# Shaping a minibinder around an aromatic patch

A phenylalanine juts from one helix of our target, with other oily side chains beside it and arginines around the rim. The target is a three-helix bundle dimerization domain-containing protein from Nakamurella sp., and the design facing it is a 92-residue minibinder. Every structure and binding verdict here comes from computation, with no measurement behind it.

Target sequence: MQNVDATAHEAREIDEVMARLRERFPTVGAERIRGVVEEEHRAFDGRPIRDFVPVFVERAAIERLRRPAA

Starting binder: PARRAMSARELARIRRLIARAKRLLQQVLEEVFEEEEDADAADLAEIYDVVTEFLREVQQDPPDEDDEARLSRIRSKFRRRLRKILRRRAAQ

Predicted starting complex, target first:
């Protein structure tokens, strides 16, 4: 069971990731950014060590958002 | 109180060592991620497992060396390990 304080810190860091991605990819819609970030974040559900999760979520999201489908 | 059980002072020291290791590992991650333009999902998953392995090592055993020397060794080993993972695809 995680400390409530640690969970709040991770959620805040994920919000900051989304804010940075909106600045880096201004032509990408906020809903797409949120969807990508939430998907990558969910991939870490159940992992016991959480300290680096936001760093990895951001990096993975950048890779996906940098490569448009077309 | 002098048994194998950790004293309050020793717990505080280890807590500080772990916090320093986390900061150091994060700095290396950020440095490497800034340098490498391409890292696919499989590389990122492997690097995540590696960083948690290094942190777990710091948490498990009492150090047999000075804290500063241990942190320096961990930084060097971790950076080298990350470069190996990412350079596997460096067949330009």

That phenylalanine is target Phe56. The binder's first two helices cover it and nearby target Phe52, while the loop between them runs past target Arg59, Glu63 and Arg66. Each variant makes one or two swaps in the parent, meaning the best binder so far.

## 1. What do Lys22Ala and Glu37Pro do together?

Result: The variant comes out far behind in the prediction.

In the parent, binder Lys22 on the first helix forms a salt bridge with target Asp51, and loop residue Glu37 makes backbone hydrogen bonds with target Arg59 and Arg66. Alanine removes a charge and proline restricts the backbone, so either could be responsible. The variant cannot be placed reliably on the target, leaving no new contacts to read.

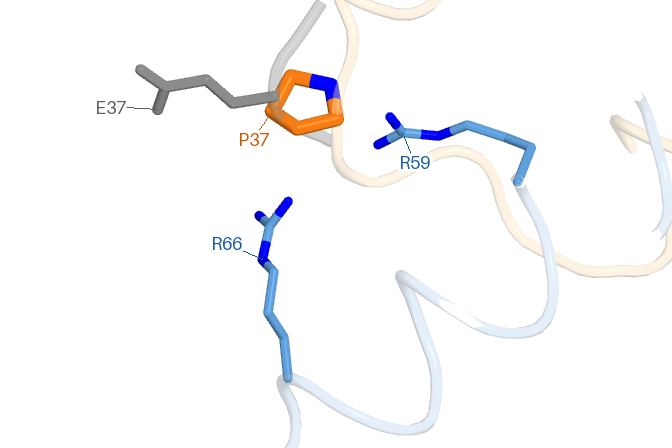
Glu37Pro near target Arg59 and Arg66, with the old side chain gray, the new one orange and target residues blue. The close-ups each come from a single predicted structure, whose polar contacts are dashed; the text follows the consensus of the predictions, so the two can differ.

## 2. How does Ala39Leu fare in the loop?

Result: Predicted binding is improved, and this variant becomes the parent.

Binder Ala39 only grazes target Arg59 and Glu63. Leucine rests against Arg59 and adds a backbone hydrogen bond with Glu63. Arginine has a greasy stem beneath its charged tip, which plausibly suits the longer hydrophobic side chain. Elsewhere, binder Leu44 gains contact with target Phe56, and binder Leu55 trades target Ile49 for Asp51.

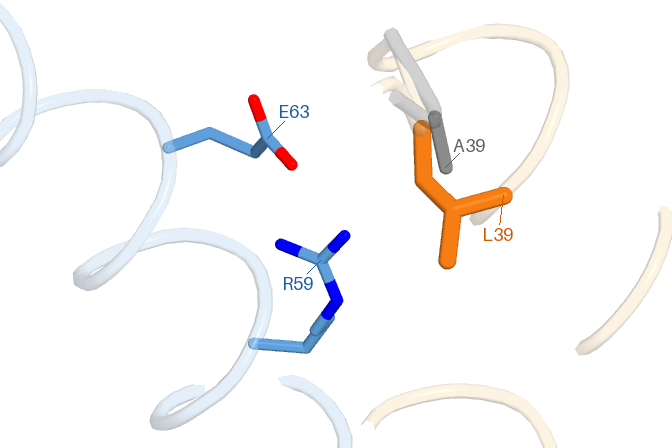
Ala39Leu beside target Arg59 and Glu63.

## 3. What happens with Leu29Phe?

Result: This design is less likely to bind, by the model.

Leu29, on the binder's first helix, touches target Phe52 and Phe56. The new ring leaves Phe52 and lies against target Val55, Phe56 and Arg59, exactly the packing that binder Phe33 now loses. It seems to displace its neighbor, and new polar contacts from binder Glu34 and Glu35 do not make up the difference.

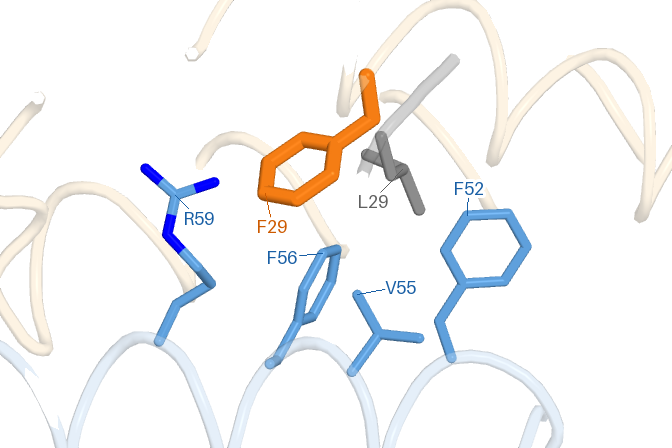
Leu29Phe among target Phe52, Val55, Phe56 and Arg59.

## 4. What is the effect of Glu37Ala?

Result: Predicted binding is essentially unchanged, so the parent stays.

The binder loop gives up a backbone hydrogen bond with target Arg66, and alanine hardly reaches the target. Apparently neither that bond nor the negative charge contributes much.

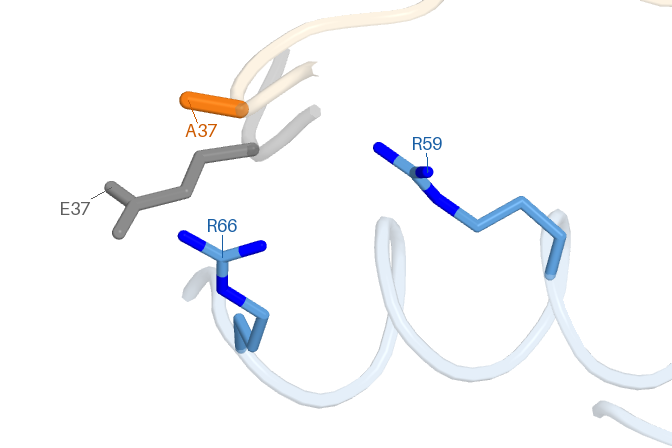
Glu37Ala near target Arg59 and Arg66.

## 5. How does the second helix take Val51Met?

Result: The swap is computed to be strongly unfavorable.

Valine and methionine both sit against target Phe52 and Phe56. Around them, binder Leu29 loses target Phe52 and binder Leu55 loses target Asp51, while binder Tyr48 gains target Val53. The longer chain may disturb a snug fit, though these shifts hardly explain so large a drop.

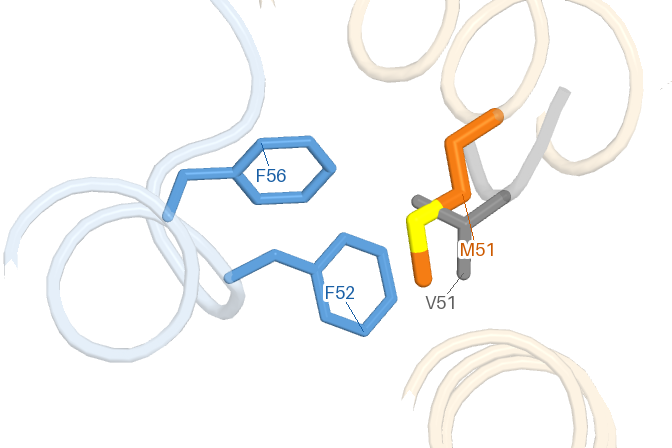
Val51Met against target Phe52 and Phe56.

## 6. What does Tyr48Leu change?

Result: Predicted binding is sharply reduced.

From the second helix, binder Tyr48 lies against target Phe44, Arg47 and Phe56 and hydrogen-bonds to the backbone of target Ile49. Leucine keeps the three packing partners but has no hydroxyl to make the bond. This suggests that a merely greasy side chain is insufficient here.

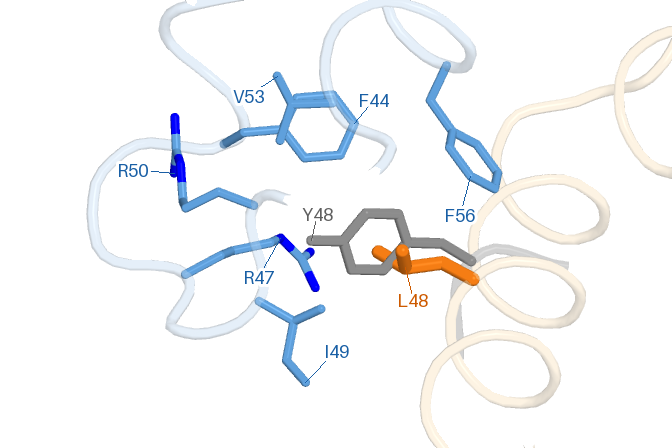
Tyr48Leu with target Phe44, Arg47, Ile49 and Phe56.

## 7. What follows from the charge reversal Glu37Lys?

Result: The swap is predicted to be harmless, but offers no clear gain and is not kept.

Like alanine, lysine loses the backbone hydrogen bond with target Arg66 and makes only glancing contact. Negative, neutral and positive side chains all perform similarly here, as expected of a peripheral position.

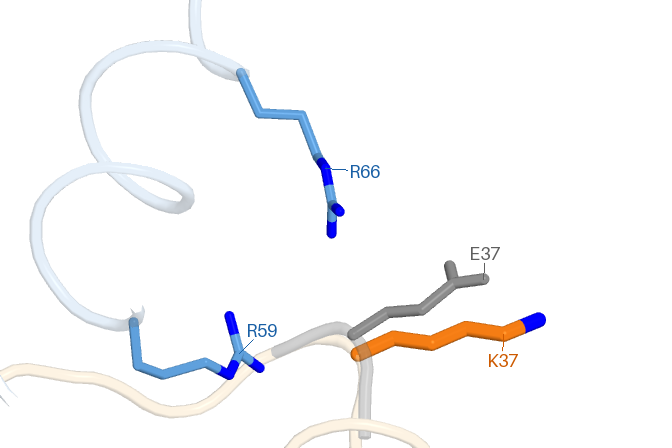
Glu37Lys near target Arg59 and Arg66.

## 8. How do Thr52Glu and Leu55Phe fare as a pair?

Result: The pair comes out ahead in the prediction and joins Ala39Leu in the parent.

Both swaps sit on the second helix. Where binder Thr52 touches only target Ile49, glutamate also meets Pro48 and forms a salt bridge with Arg47. Binder Phe55 keeps leucine's contacts with target Asp51 and Phe52 and extends to Ile49. Binder Tyr48 also picks up target Phe52 and Val53. Charge pairing and broader packing may both help, but this variant cannot separate them.

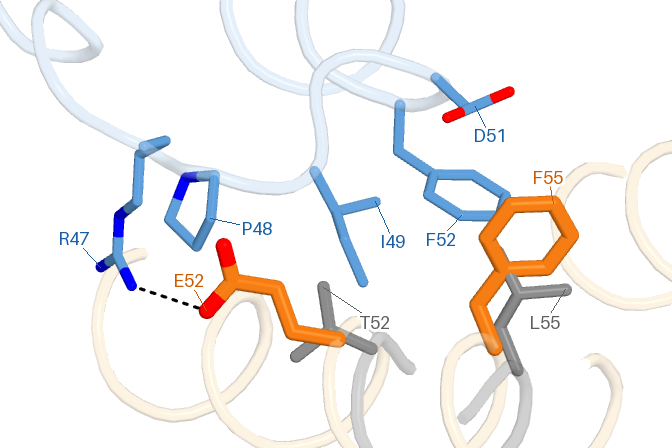
Thr52Glu and Leu55Phe along target Arg47, Pro48, Ile49, Asp51 and Phe52.

## 9. What does Gln26Arg do on the first helix?

Result: The variant is about level with the parent in the prediction and is set aside.

Arginine retains glutamine's contact with target Val55, adding a salt bridge to target Glu13 and a hydrogen bond to the backbone of target Asp51. The cost of pinning down a flexible, well-hydrated side chain may offset those additions.

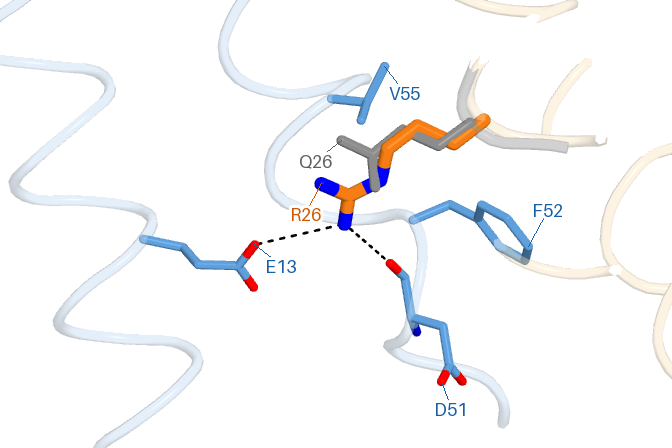
Gln26Arg with target Glu13, Asp51, Phe52 and Val55.

## 10. What comes of Met6Leu with Tyr48Ala?

Result: The combination is predicted to be very harmful.

Binder position 6 lies in a loop and has no lasting contact with the target in either form. Binder Ala48 still touches target Arg47 and Phe56, but loses Phe44, Phe52, Val53 and the hydrogen bond to Ile49. The missing tyrosine is therefore the likelier cause.

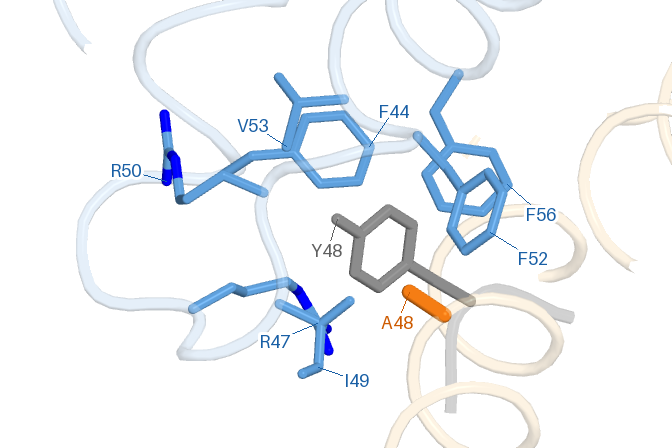
Tyr48Ala facing target Phe44, Arg47, Ile49 and Phe56.

## 11. Where do Gln26Arg and Tyr48Ala leave the design?

Result: Predicted binding is roughly unchanged, and the parent is retained.

Binder Ala48 sheds the same contacts as before. Meanwhile, binder Arg26 pairs with target Glu13, and binder Leu29 gains target Val55. These might compensate, but Gln26Arg brings no gain alone, so the contacts do not fully explain the outcome.

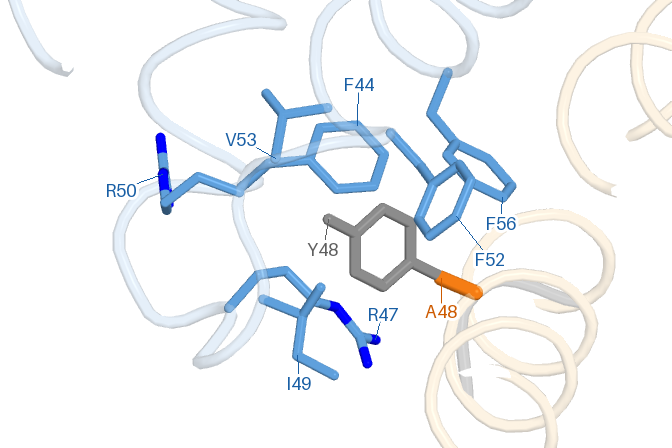
Tyr48Ala amid target Phe44, Arg47, Phe52, Val53 and Phe56.

## 12. What about Leu25Met with Tyr48Ala?

Result: By the model, this variant is much less likely to bind.

On the first helix, binder Met25 touches target Phe52 as leucine does, but binder Lys22 loses that ring and binder Gln26 loses target Val55. Alanine again lacks the tyrosine's hydrogen bond and much of its packing. Either swap could contribute.

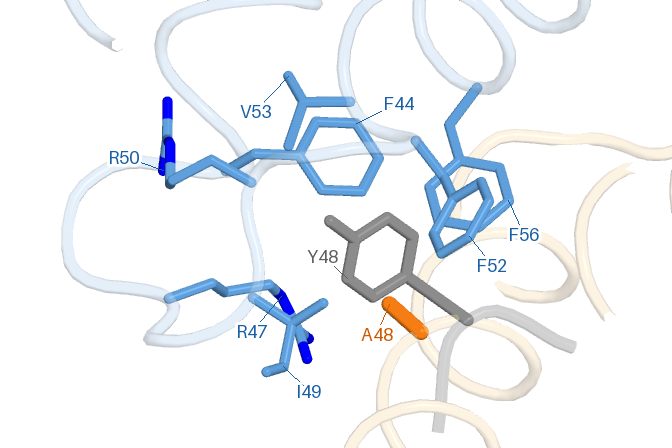
Tyr48Ala beside target Phe44, Ile49, Phe52 and Phe56.

## 13. How does Lys22Ala behave alone?

Result: The swap is computed to be about neutral and is not carried forward.

In this parent, binder Lys22 leans on target Asp51 and Phe52, whereas alanine just brushes Phe52. Those contacts appear dispensable. That casts suspicion on proline in the first variant, although the parent has changed since then.

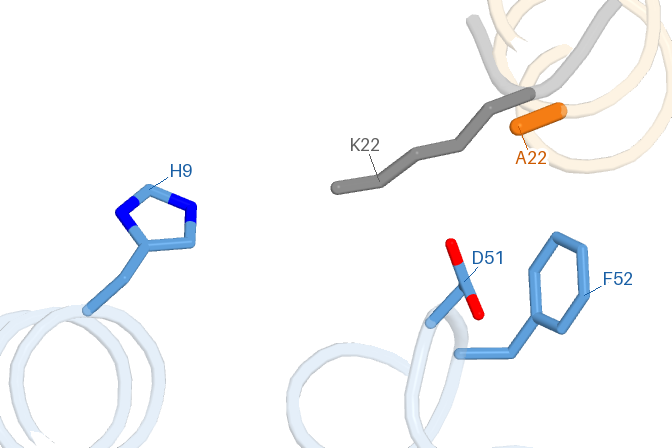
Lys22Ala near target His9, Asp51 and Phe52.

## 14. What happens when Leu25Met accompanies Glu36Asn?

Result: The variant falls behind its parent in the prediction.

Binder Met25 keeps target Phe52, and binder Lys22 and Gln26 lose the same contacts as in variant 12. In the binder loop, Asn36 drops glutamate's backbone hydrogen bond with target Arg59, and Leu39 also slips off that arginine. A looser loop is a plausible cause, but neither swap is isolated.

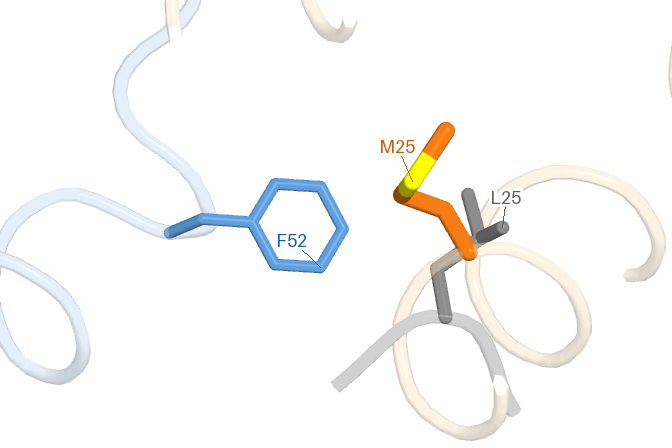
Leu25Met against target Phe52.

## 15. What difference does Phe33Ile make?

Result: Predicted binding is reduced.

Binder Phe33, on the first helix, spans target Val55, Phe56 and Arg59. Isoleucine keeps the packing and backbone hydrogen bond with Arg59 but loses both hydrophobic partners. The ring's reach seems to be what counts.

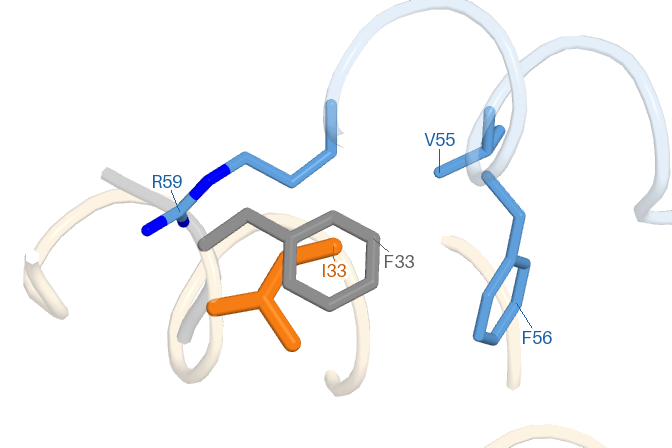
Phe33Ile with target Val55, Phe56 and Arg59.

## 16. What does Tyr48Ala do by itself?

Result: The lone swap is computed to be highly unfavorable.

Packing with target Phe44, Phe52 and Val53 disappears, along with the hydrogen bond to Ile49. Binder Gln26, Leu39 and Leu44 each lose a contact too. Removing tyrosine is thus enough to account for variants 10 and 12, and Arg26 appears to cushion the loss in variant 11.

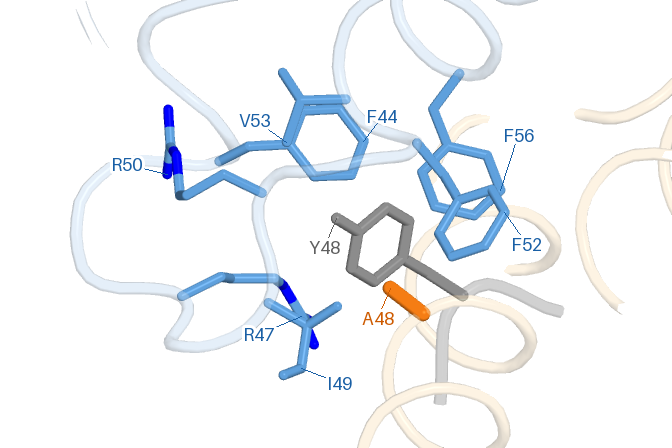
Tyr48Ala surrounded by target Phe44, Arg47, Ile49, Phe52, Val53 and Phe56.

## 17. How does the interface respond to Glu52Gln?

Result: This variant lands far behind in the prediction.

Glutamine is nearly glutamate's size but carries no charge. It stays against target Ile49 while losing the salt bridge with Arg47 and the contact with Pro48, and binder Tyr48 loses target Phe52. So large an effect from so similar a shape suggests that the charge matters.

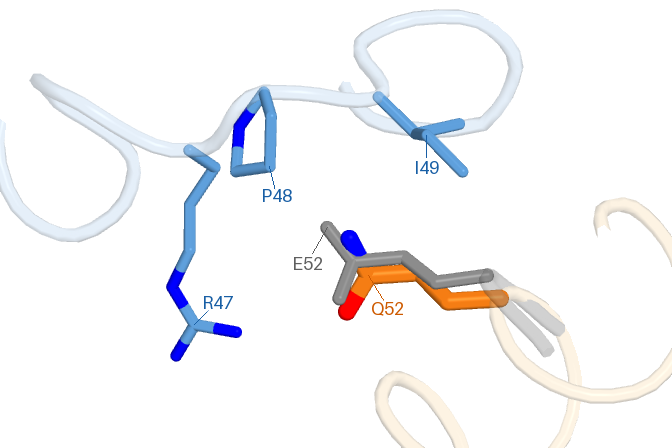
Glu52Gln beside target Arg47, Pro48 and Ile49.

## 18. What do Asp38Glu and Tyr48Glu do in combination?

Result: Predicted binding is greatly reduced.

Binder Asp38 pairs with target Arg66 from the loop, close to the like-charged target Glu63, while the longer glutamate scarcely engages either. Binder Glu48 forms a salt bridge with target Arg47 and still touches Phe44 and Phe56, but loses Phe52, Val53 and the bond to Ile49. The new charge pair evidently cannot cover the combined losses.

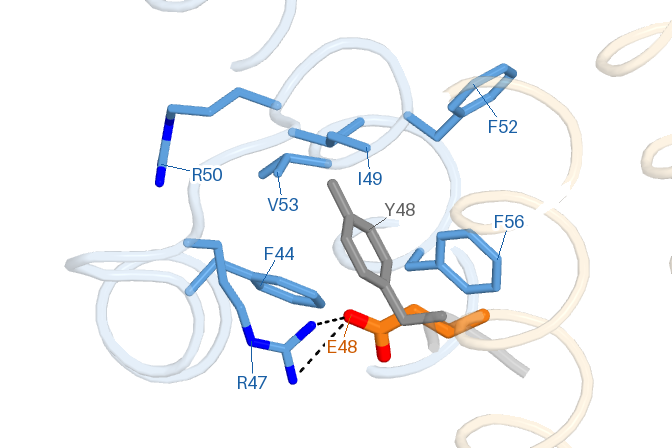
Tyr48Glu with target Phe44, Arg47, Ile49 and Phe56.

## What this target wants

The best design is variant 8, carrying Ala39Leu, Thr52Glu and Leu55Phe. It comes out far ahead of the starting binder in the prediction, with a confidently modelled interface.

Final binder: PARRAMSARELARIRRLIARAKRLLQQVLEEVFEEEEDLDAADLAEIYDVVEEFFREVQQDPPDEDDEARLSRIRSKFRRRLRKILRRRAAQ

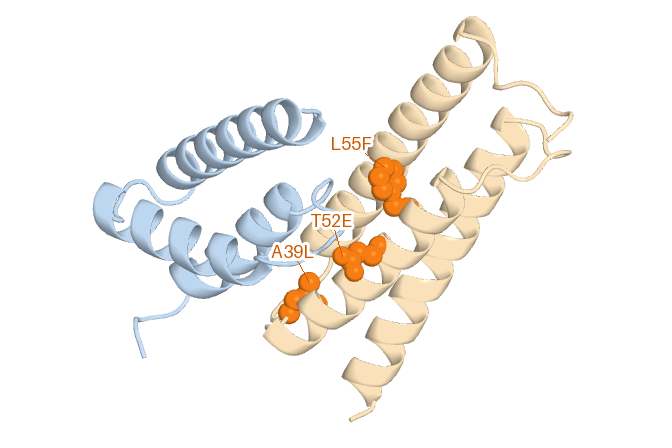
The final complex, with the target pale blue, the binder pale orange and the side chains changed by Ala39Leu, Thr52Glu and Leu55Phe as orange spheres.

The predictions favor a closely fitted hydrophobic cover over target Phe52 and Phe56. On the binder, that means modest aliphatic side chains at Leu29 and Val51, an aromatic ring at Phe33, and Tyr48, which combines broad packing with a hydrogen bond to the target backbone.

Around that core, they favor a negative charge at binder position 52 facing target Arg47, and leucine at binder position 39 against target Arg59. Binder Phe55 fits along the target's loop, though its own contribution is untested. Binder positions 22, 26 and 37 tolerate the single swaps tried.

The predictions argue against enlarging binder Leu29 or Val51, removing the rings at 33 or 48, or neutralizing Glu52. More tentatively, they warn against proline at 37 and against loosening the binder loop's hold on target Arg59.